# Fitting an antibody Fv to a fungal ABM domain

A surface that mixes hydrophobic and charged groups poses a double problem: a binder must cover the former without stranding the latter away from water. The site studied here, on an ABM domain-containing protein from Leotiomycetes, presented such a mixture across helices, loops and a stretch of strand. All structures and outcomes below were computed, and none came from an assay.

Target sequence: MSSEVHVVAIITPAPGKETRVRELLSGLADNVKKHETDVSKYQLFEQYDGQGGNVFVVEEIYKDKSTYDAHFKTEYFQKLGEIFPKEGVLAAPLDIKTIKPVGGFATR

Starting Fv: VH: EVTLKESGPALVKPTQTLTLTCTFSGFSLTEPYVGVGWIRQPPGKALEWLANINWKDIKVYNPSLKNRLTISKDTSKNQVVLTMTNMDPVDTATYYCARKYGNYFAVWGQGTMVTVSS VL: DIQMTQSPSSLSASVGDRVTITCLASEDIDLKLAWYQQKPGKAPKLLIYAFLWLFSGVPSRFSGSGSGTDYTLTISSLQPEDFATYYCQQAESIPWTFGGGTKVEIK

Co-folded model of the target and the binder:
Amino acid sequence: MSSEVHVVAIITPAPGKETRVRELLSGLADNVKKHETDVSKYQLFEQYDGQGGNVFVVEEIYKDKSTYDAHFKTEYFQKLGEIFPKEGVLAAPLDIKTIKPVGGFATR
Amino acid sequence: EVTLKESGPALVKPTQTLTLTCTFSGFSLTEPYVGVGWIRQPPGKALEWLANINWKDIKVYNPSLKNRLTISKDTSKNQVVLTMTNMDPVDTATYYCARKYGNYFAVWGQGTMVTVSS
Amino acid sequence: DIQMTQSPSSLSASVGDRVTITCLASEDIDLKLAWYQQKPGKAPKLLIYAFLWLFSGVPSRFSGSGSGTDYTLTISSLQPEDFATYYCQQAESIPWTFGGGTKVEIK
């Protein structure tokens, strides 16, 4: 029923680049909070039990497809597309999954 | 600056084995997550991926051509080598090597045209 | 294998026009799409990776969008140097496959 867009992004740092990736992703999350008021969730997580290295995960909820599309057009998001390959901080390009609720619950 | 250049024979007879060398600069296959791929393009046709090799020497081949392809690297020479056995006129194409970024091909060599004919 | 179908196969447009090229994947490719530009006699150049990010040095008049199976490359104001053939490529599963291309001619 909801036009909401749910997203999980998985970010794999290159070895030794975890601190830099955390810094960049934290900055992105701060910009989203400040500038994208129709984004209801943009929460950054860091894995703690990875074998061979930990990843970051961002859980995101956009009001609708228009809000989702607008996120990718922001100057600060587009800047990361330049920074990530230039600084070599990721082991692979971002893994972005668009998802929908199919069971369970979000909050009590 | 990242550059790649393909070298090898321009003409190959049917049934022969093609050997192509990609010589590159501006990066090394000793660097983590670096990889090189080979892609070909028959005249006037779409691009076809052939094979990849990465810094860990992990090799991936197009399943339709797997029995005919071998990819290897010489990191001290900044080279990647592709061999393709049992060449046929349908294999006539421009062959490119490219530096990978993930499963995308970020920087390409200029290509080398290989003609397979009697 | 995931098949990539591009449309149109060719188009003609004037300098300054907005040009839209579409790419349809036979299966969901989960945003893992690239766009390449190829001029006659030259190697392809990466324009966009991960469906939306401009590769280094690519002008901002190029943009990508899409989801699932449907993806679009847009040139907001066509320039003389943009006449070329454009290819999409999926990066979801082996073999990595390319679209058949869209030739853009400038008149």
């Amino acid at each position: 029923m909801s036009s909401e867009v749910h997203v999980v992004a998985i970010i794999t740092p290159a070895p030794g680049k975890e601190t830099r990736v955390r810094e960049l992703l934290s900055g992105l999350a701060d910009n989203v909070k400040k500038h994208e008021t129709d984004v209801s969730k943009y929460q950054l997580f860091e894995q703690y039990d990875g074998q061979g290295g930990n990843v970051f995960v961002v859980e995101e909820i956009y009001k609708d497809k228009s809000t989702y599309d607008a996120h990718f057009k922001t100057e600060y998001f587009q800047k990361l597309g330049e920074i990530f390959p230039k600084e070599g901080v990721l082991a692979a390009p971002l893994d972005i999954k668009t998802i929908k609720p199919v069971g369970g619950f979000a909050t009590r | 600056e990242v550059t790649l250049k393909e070298s090898g024979p321009a003409l190959v007879k049917p049934t022969q084995t093609l050997t192509l060398t990609c010589t590159f600069s501006g990066f090394s296959l000793t660097e983590p997550y670096v990889g090189v791929g080979w892609i070909r393009q028959p005249p006037g046709k779409a691009l076809e991926w052939l094979a990849n090799i990465n810094w860990k020497d992990i090799k991936v081949y197009n399943p339709s051509l797997k029995n005919r392809l071998t990819i290897s690297k010489d990191t001290s020479k900044n080279q990647v080598v592709l061999t393709m056995t049992n060449m046929d006129p349908v294999d006539t194409a421009t062959y490119y090597c490219a530096r990978k970024y993930g499963n995308y091909f970020a920087v390409w060599g200029q290509g080398t045209m290989v003609t397979v004919s009697s | 294998d995931i098949q990539m179908t591009q449309s149109p196969s060719s188009l003609s447009a004037s300098v300054g026009d907005r040009v839209t090229i579409t790419c349809l994947a036979s299966e969901d490719i989960d945003l893992k799409l690239a766009w390449y530009q190829q001029k006659p006699g030259k190697a392809p150049k990466l324009l966009i990776y991960a469906f939306l990010w401009l590769f280094s040095g690519v002008p901002s008049r190029f943009s990508g969008s899409g989801s699932g199976t449907d993806y679009t490359l847009t040139i907001s104001s066509l320039q003389p140097e943009d006449f070329a053939t454009y290819y999409c490529q999926q990066a979801e599963s082996i073999p990595w496959t390319f679209g058949g291309g869209t030739k853009v001619e400038i008149k």

The prefixes H: and L: mark the binder's heavy and light chains, and unprefixed residues belong to the target. Numbering runs sequentially along each chain. Each step modified the current lead, initially the starting Fv, which had no reliably modelled pose.

## Step 1. H:Y101H, L:L31D and L:L52Y

These swaps altered CDR-H3, CDR-L1 and CDR-L2, whose original contacts were unknown. The variant scored below the starting Fv and was dropped. It also lacked a dependable pose, so no single swap could be blamed.

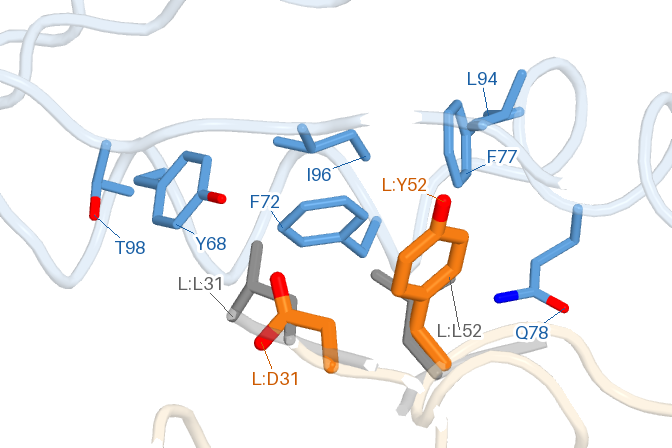
L:L52Y and L:L31D, with old side chains gray, new ones orange, and target Tyr68, Phe72, Phe77, Gln78, Leu94, Ile96 and Thr98 blue. Here and below, any dashes link polar atoms that lie close in one sampled model; the description keeps to bonds found in a majority of the models.

## Step 2. L:L31F

L:Leu31 in CDR-L1, with no assignable contacts, became phenylalanine. The swap was predicted to boost binding and was kept. A defined pose emerged with the ring against Asp69 and Phe72, suggesting that a flat aromatic face suited this helix better than a branched chain.

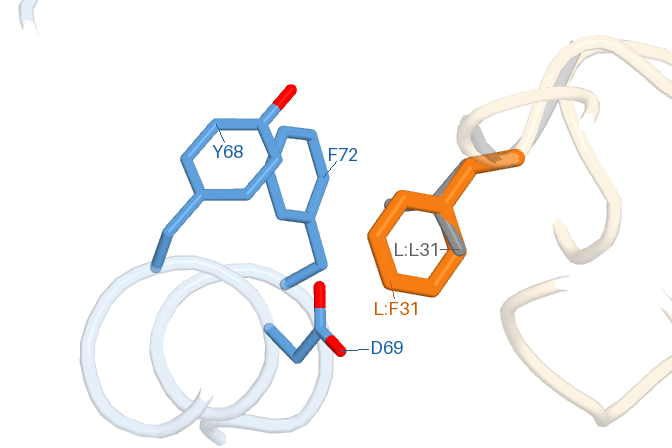
L:L31F near Tyr68, Asp69 and Phe72, with the old binder superposed on the new pose.

## Step 3. L:F31D

Aspartate replaced L:Phe31, the ring lying against Asp69 and Phe72. Predicted affinity fell, so phenylalanine stayed. The pose became uncertain, plausibly because the swap removed the ring and brought negative charge near Asp69.

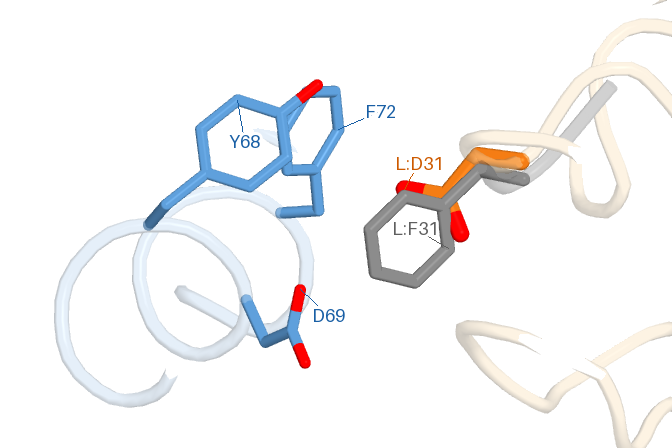
L:F31D, overlaid on the earlier pose, beside Tyr68, Asp69 and Phe72.

## Step 4. L:Y49W

The framework residue L:Tyr49, which rested on Pro93, became tryptophan. This was computed to be unfavorable and was discarded. No reliable pose remained; the larger indole may not have fitted beside the target loop.

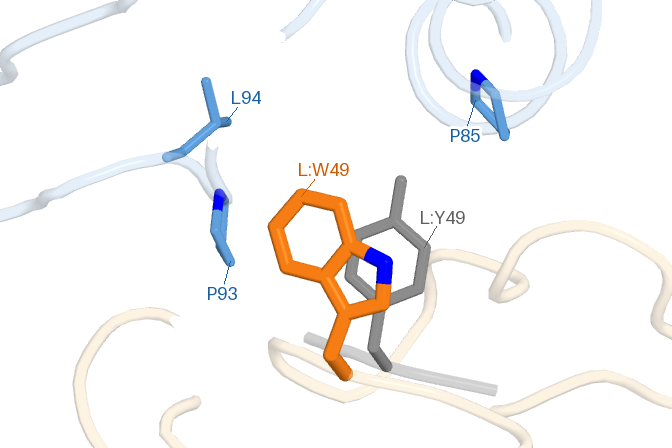
L:Y49W with Pro85, Pro93 and Leu94.

## Step 5. H:Y101S

In CDR-H3, H:Tyr101 lay against Ala92 and Pro93 and was exchanged for serine. The variant scored below the current lead and could not be placed with confidence. A hydroxyl without the ring probably could not cover this loop.

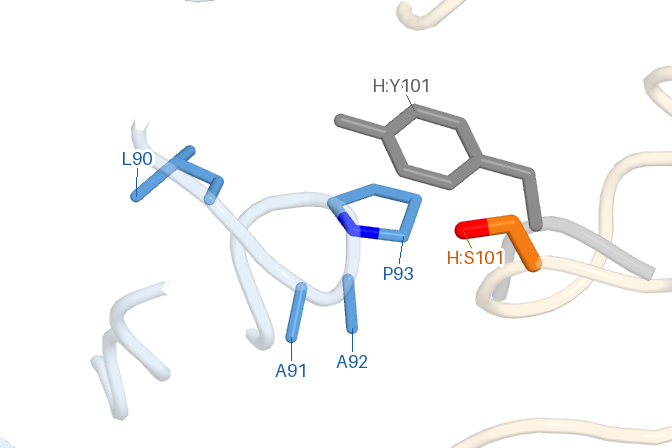
H:Y101S, overlaid on the earlier pose, with Leu90, Ala91, Ala92 and Pro93.

## Step 6. H:Y33G, H:Y101A and L:W96L

Three aromatics were replaced: H:Tyr33, which touched Thr12; H:Tyr101, which touched Ala92 and Pro93; and L:Trp96, which had no persistent target partner. Predicted affinity fell, and none of the swaps was retained. The pose was lost, but their effects could not be separated.

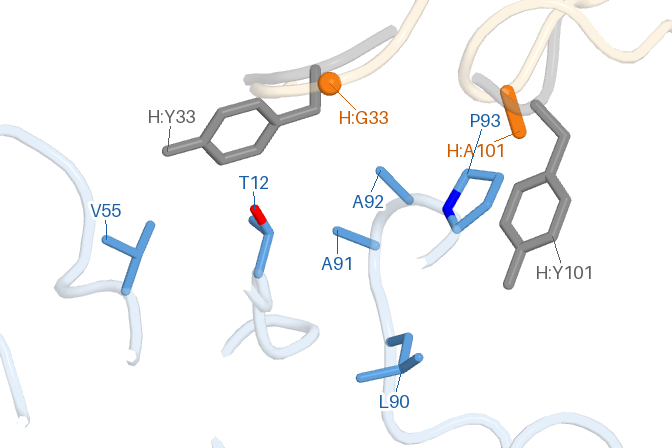
H:Y101A and H:Y33G, overlaid on the earlier pose, with Thr12, Val55 and Leu90 through Pro93.

## Step 7. L:W53F

L:Trp53 in CDR-L2 contacted Phe77, Leu80, Gly81, Phe84 and Leu94 before its change to phenylalanine. The variant scored above the current lead and replaced it. Phenylalanine kept those partners while L:Leu52 gained contact with Gly81, so the smaller ring may have let the loop settle closer to the helix.

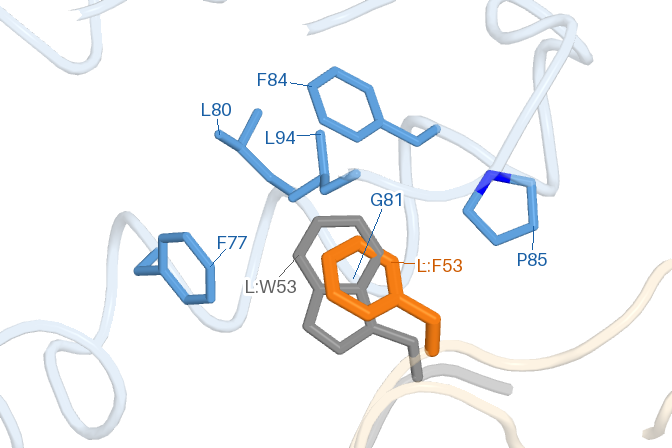
L:W53F among Phe77, Leu80, Gly81, Phe84, Pro85 and Leu94.

## Step 8. L:F31T

L:Phe31, now touching Tyr68 as well as Asp69 and Phe72, became threonine. Predicted affinity fell sharply, and no convincing pose remained. Because threonine is neutral, loss of the ring offered a better common explanation for this and the aspartate result than charge did.

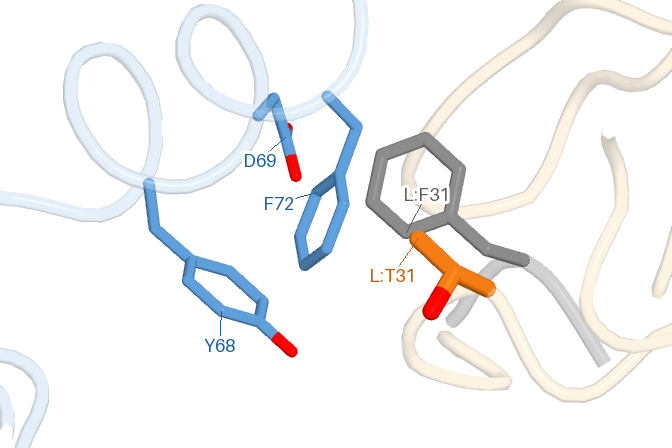
L:F31T beside Tyr68, Asp69 and Phe72.

## Step 9. L:D28L

Leucine replaced L:Asp28, which formed a salt bridge from CDR-L1 to Lys65. The swap was computed to be strongly unfavorable and left the pose unresolved. Leucine cannot pair with a charged amine, which suggested that the bridge helped anchor this loop.

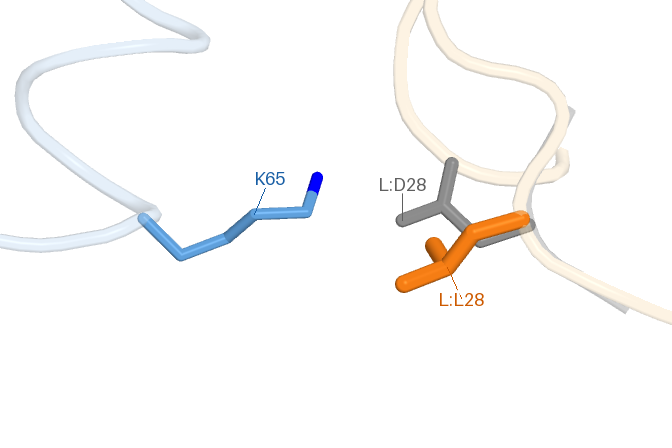
L:D28L, overlaid on the earlier pose, with Lys65.

## Step 10. H:Y33G

H:Tyr33 in CDR-H1, then against Thr12 and Ala92, was reduced to glycine. The variant scored about level with the current lead, which was retained. Glycine made no lasting contact and L:Leu52 lost touch with Gly81, so these interactions apparently contributed little overall.

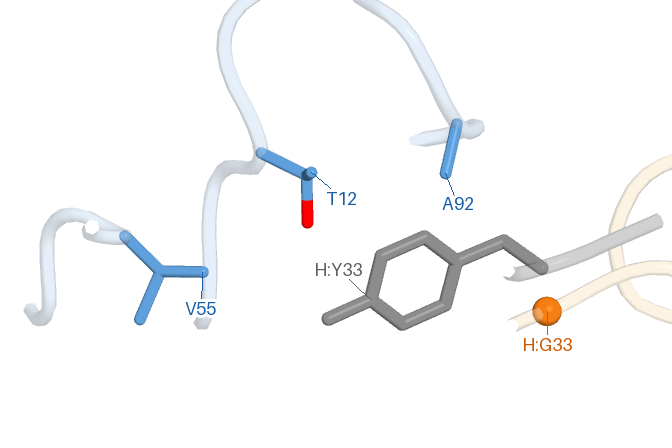
H:Y33G with Thr12, Val55 and Ala92.

## Step 11. L:K32S

L:Lys32 in CDR-L1, which only grazed Ile96, became serine. This was predicted to diminish binding and was set aside. Serine found no stable partner, while L:Leu52 lost Gly81 and L:Phe53 lost Phe84, hinting that the lysine indirectly supported CDR-L2.

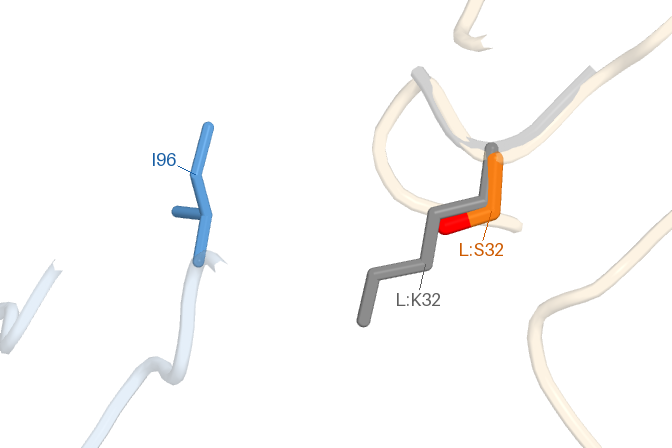
L:K32S near Ile96.

## Step 12. H:Y101A

H:Tyr101, still against Ala92 and Pro93, was cut back to alanine, this time alone. The variant scored far below the current lead and had no trustworthy pose. A methyl group presumably could not replace the broad contact between ring and proline.

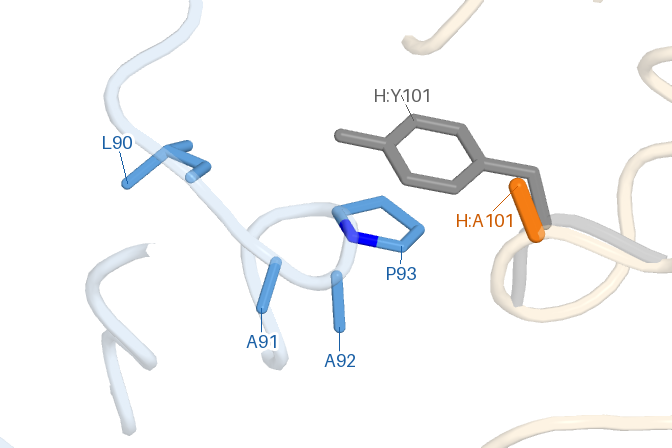
H:Y101A, overlaid on the earlier pose, with Leu90 through Pro93.

## Step 13. L:F51L

Leucine replaced L:Phe51, the CDR-L2 partner of Phe72. Predicted affinity dropped steeply, and the pose became indeterminate. Hydrophobicity alone seemed insufficient, perhaps because reaching Phe72 required the length and flatness of a ring.

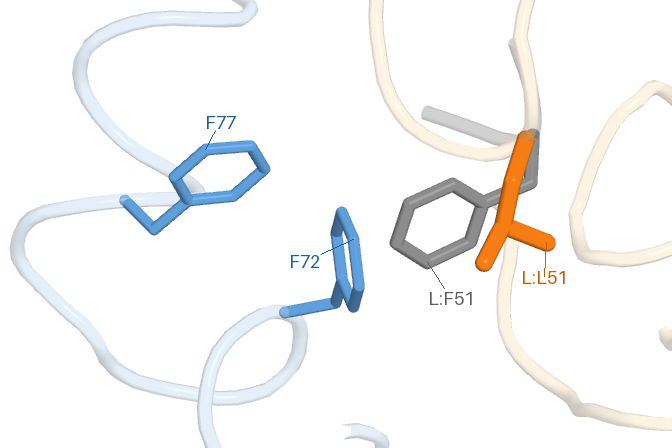
L:F51L with Phe72 and Phe77.

## Step 14. L:D30T

L:Asp30 in CDR-L1, which lay against Tyr68 and hydrogen-bonded to it, became threonine. The swap was predicted to diminish binding greatly, and no settled pose was found. Threonine's shorter, neutral side chain was probably a poor substitute for the carboxylate as an acceptor.

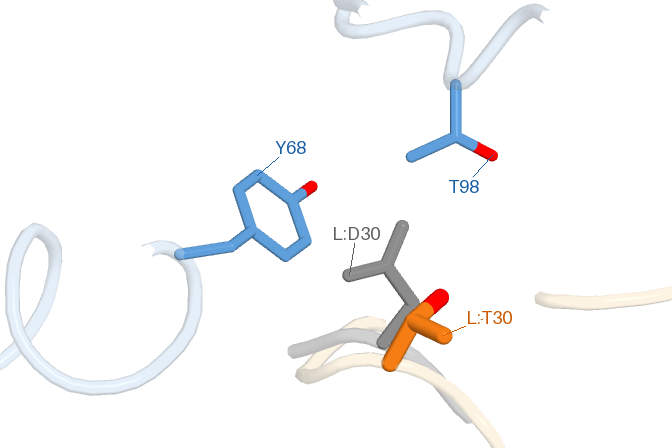
L:D30T with Tyr68 and Thr98.

## Step 15. H:V60Y, L:F31H and L:F55Q

L:Phe31, which touched Tyr68, Asp69 and Phe72, became histidine, while H:Val60 in CDR-H2 and L:Phe55 in CDR-L2, neither in steady contact, became tyrosine and glutamine. The combination was computed to be favorable and became the current lead.

L:His31 kept Asp69 and Phe72, and the other two new residues remained unengaged. Elsewhere, H:Tyr104 gained contact with Pro93, L:Phe53 with Pro85, and L:Ser67 with Asp69. A polar ring may have suited its mixed acidic and aromatic neighbors, but no swap could be credited individually.

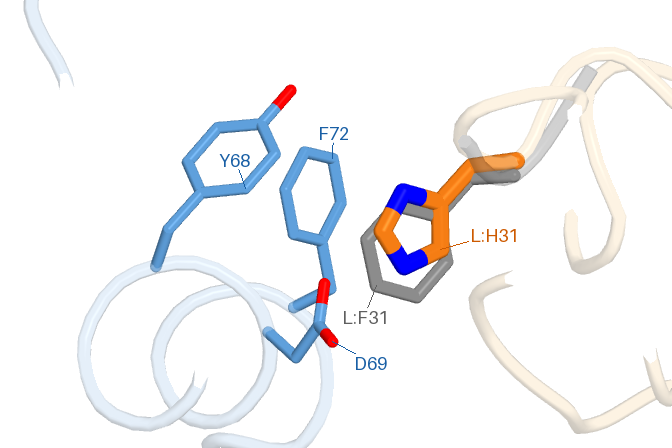
L:F31H beside Tyr68, Asp69 and Phe72.

## Step 16. H:Y101Q

Glutamine replaced H:Tyr101 at its contact with Ala92 and Pro93. Predicted affinity fell markedly, and the variant could not be reliably positioned. Although longer than serine or alanine, glutamine likewise lacked the aromatic face this loop appeared to favor.

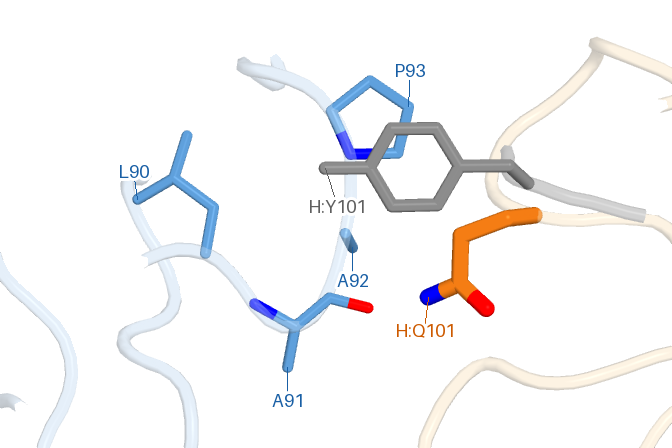
H:Y101Q, overlaid on the earlier pose, with Leu90 through Pro93.

## Step 17. H:K100S

H:Lys100 in CDR-H3, which had no persistent target contact, became serine. Predicted affinity rose, and the swap was carried forward. Serine did not engage the target either, so direct contacts did not explain the gain.

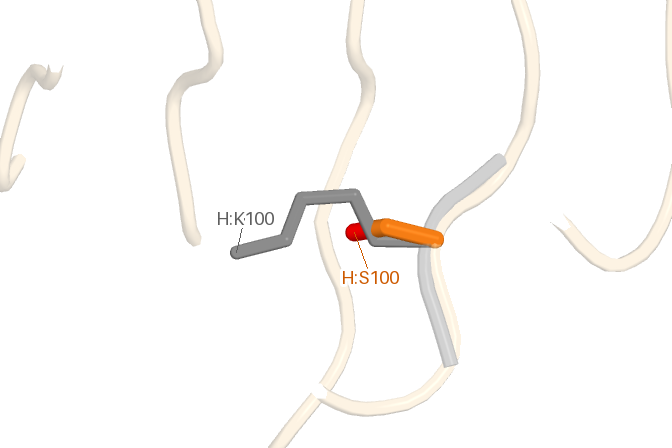
H:K100S, with no target residue near enough to draw.

## Step 18. H:Y101Q

Glutamine was tried again, now beside H:Ser100. In this lead, H:Tyr101 lay against Ala91, Ala92 and Pro93 and hydrogen-bonded to the backbone of Leu90 and Ala92. The variant scored far below the current lead and lost its defined pose. A flexible amide probably could not reproduce tyrosine's combination of packing and hydrogen bonding.

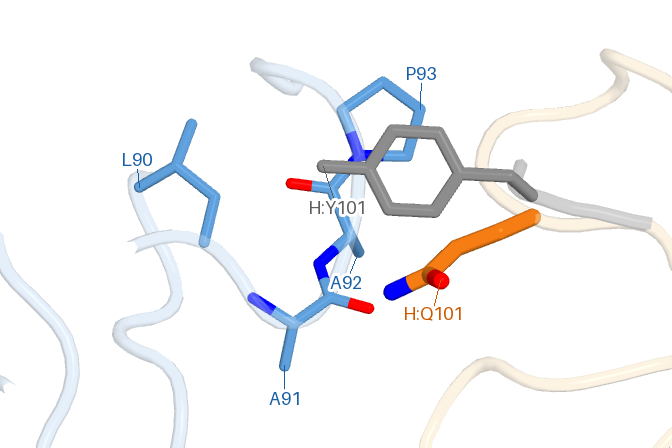
H:Y101Q, superposed on the earlier pose, with Leu90, Ala91, Ala92 and Pro93.

## What the predictions favored

The best design, from step 17, scored far above the start and had a confidently modelled interface. It carried H:V60Y, H:K100S, L:L31H, L:W53F and L:F55Q.

Final Fv: VH: EVTLKESGPALVKPTQTLTLTCTFSGFSLTEPYVGVGWIRQPPGKALEWLANINWKDIKYYNPSLKNRLTISKDTSKNQVVLTMTNMDPVDTATYYCARSYGNYFAVWGQGTMVTVSS VL: DIQMTQSPSSLSASVGDRVTITCLASEDIDHKLAWYQQKPGKAPKLLIYAFLFLQSGVPSRFSGSGSGTDYTLTISSLQPEDFATYYCQQAESIPWTFGGGTKVEIK

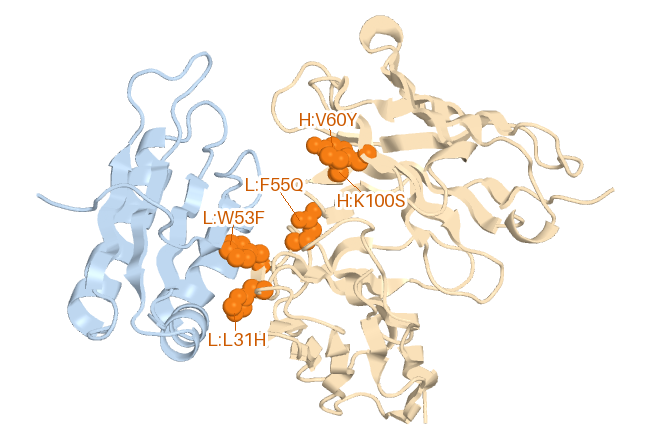
The final complex, with the target pale blue, the binder pale orange and side chains differing from the start as orange spheres.

Along the target's helices, the predictions favored acidic residues beside rings: L:Asp28 for Lys65, L:Asp30 for Tyr68, and L:Phe51 for Phe72. Light-chain position 31 suited a ring against Asp69 and Phe72, either phenylalanine or, tested only alongside other swaps, histidine. The hydrophobic patch around Gly81, Phe84 and Leu94 preferred L:Phe53 to tryptophan, flanked in the final model by L:Leu52 and a backbone hydrogen bond from L:Leu54 to Gly81. The loop from Leu90 to Pro93 favored H:Tyr101 over every replacement tried, with serine preferred to lysine just before it.

The predictions argued against non-aromatic residues at L:His31, L:Phe51 or H:Tyr101, removing either contacting aspartate, shortening L:Lys32 or enlarging L:Tyr49. H:Tyr33, by contrast, touched the target yet appeared dispensable, so a modelled contact did not by itself establish a residue's importance.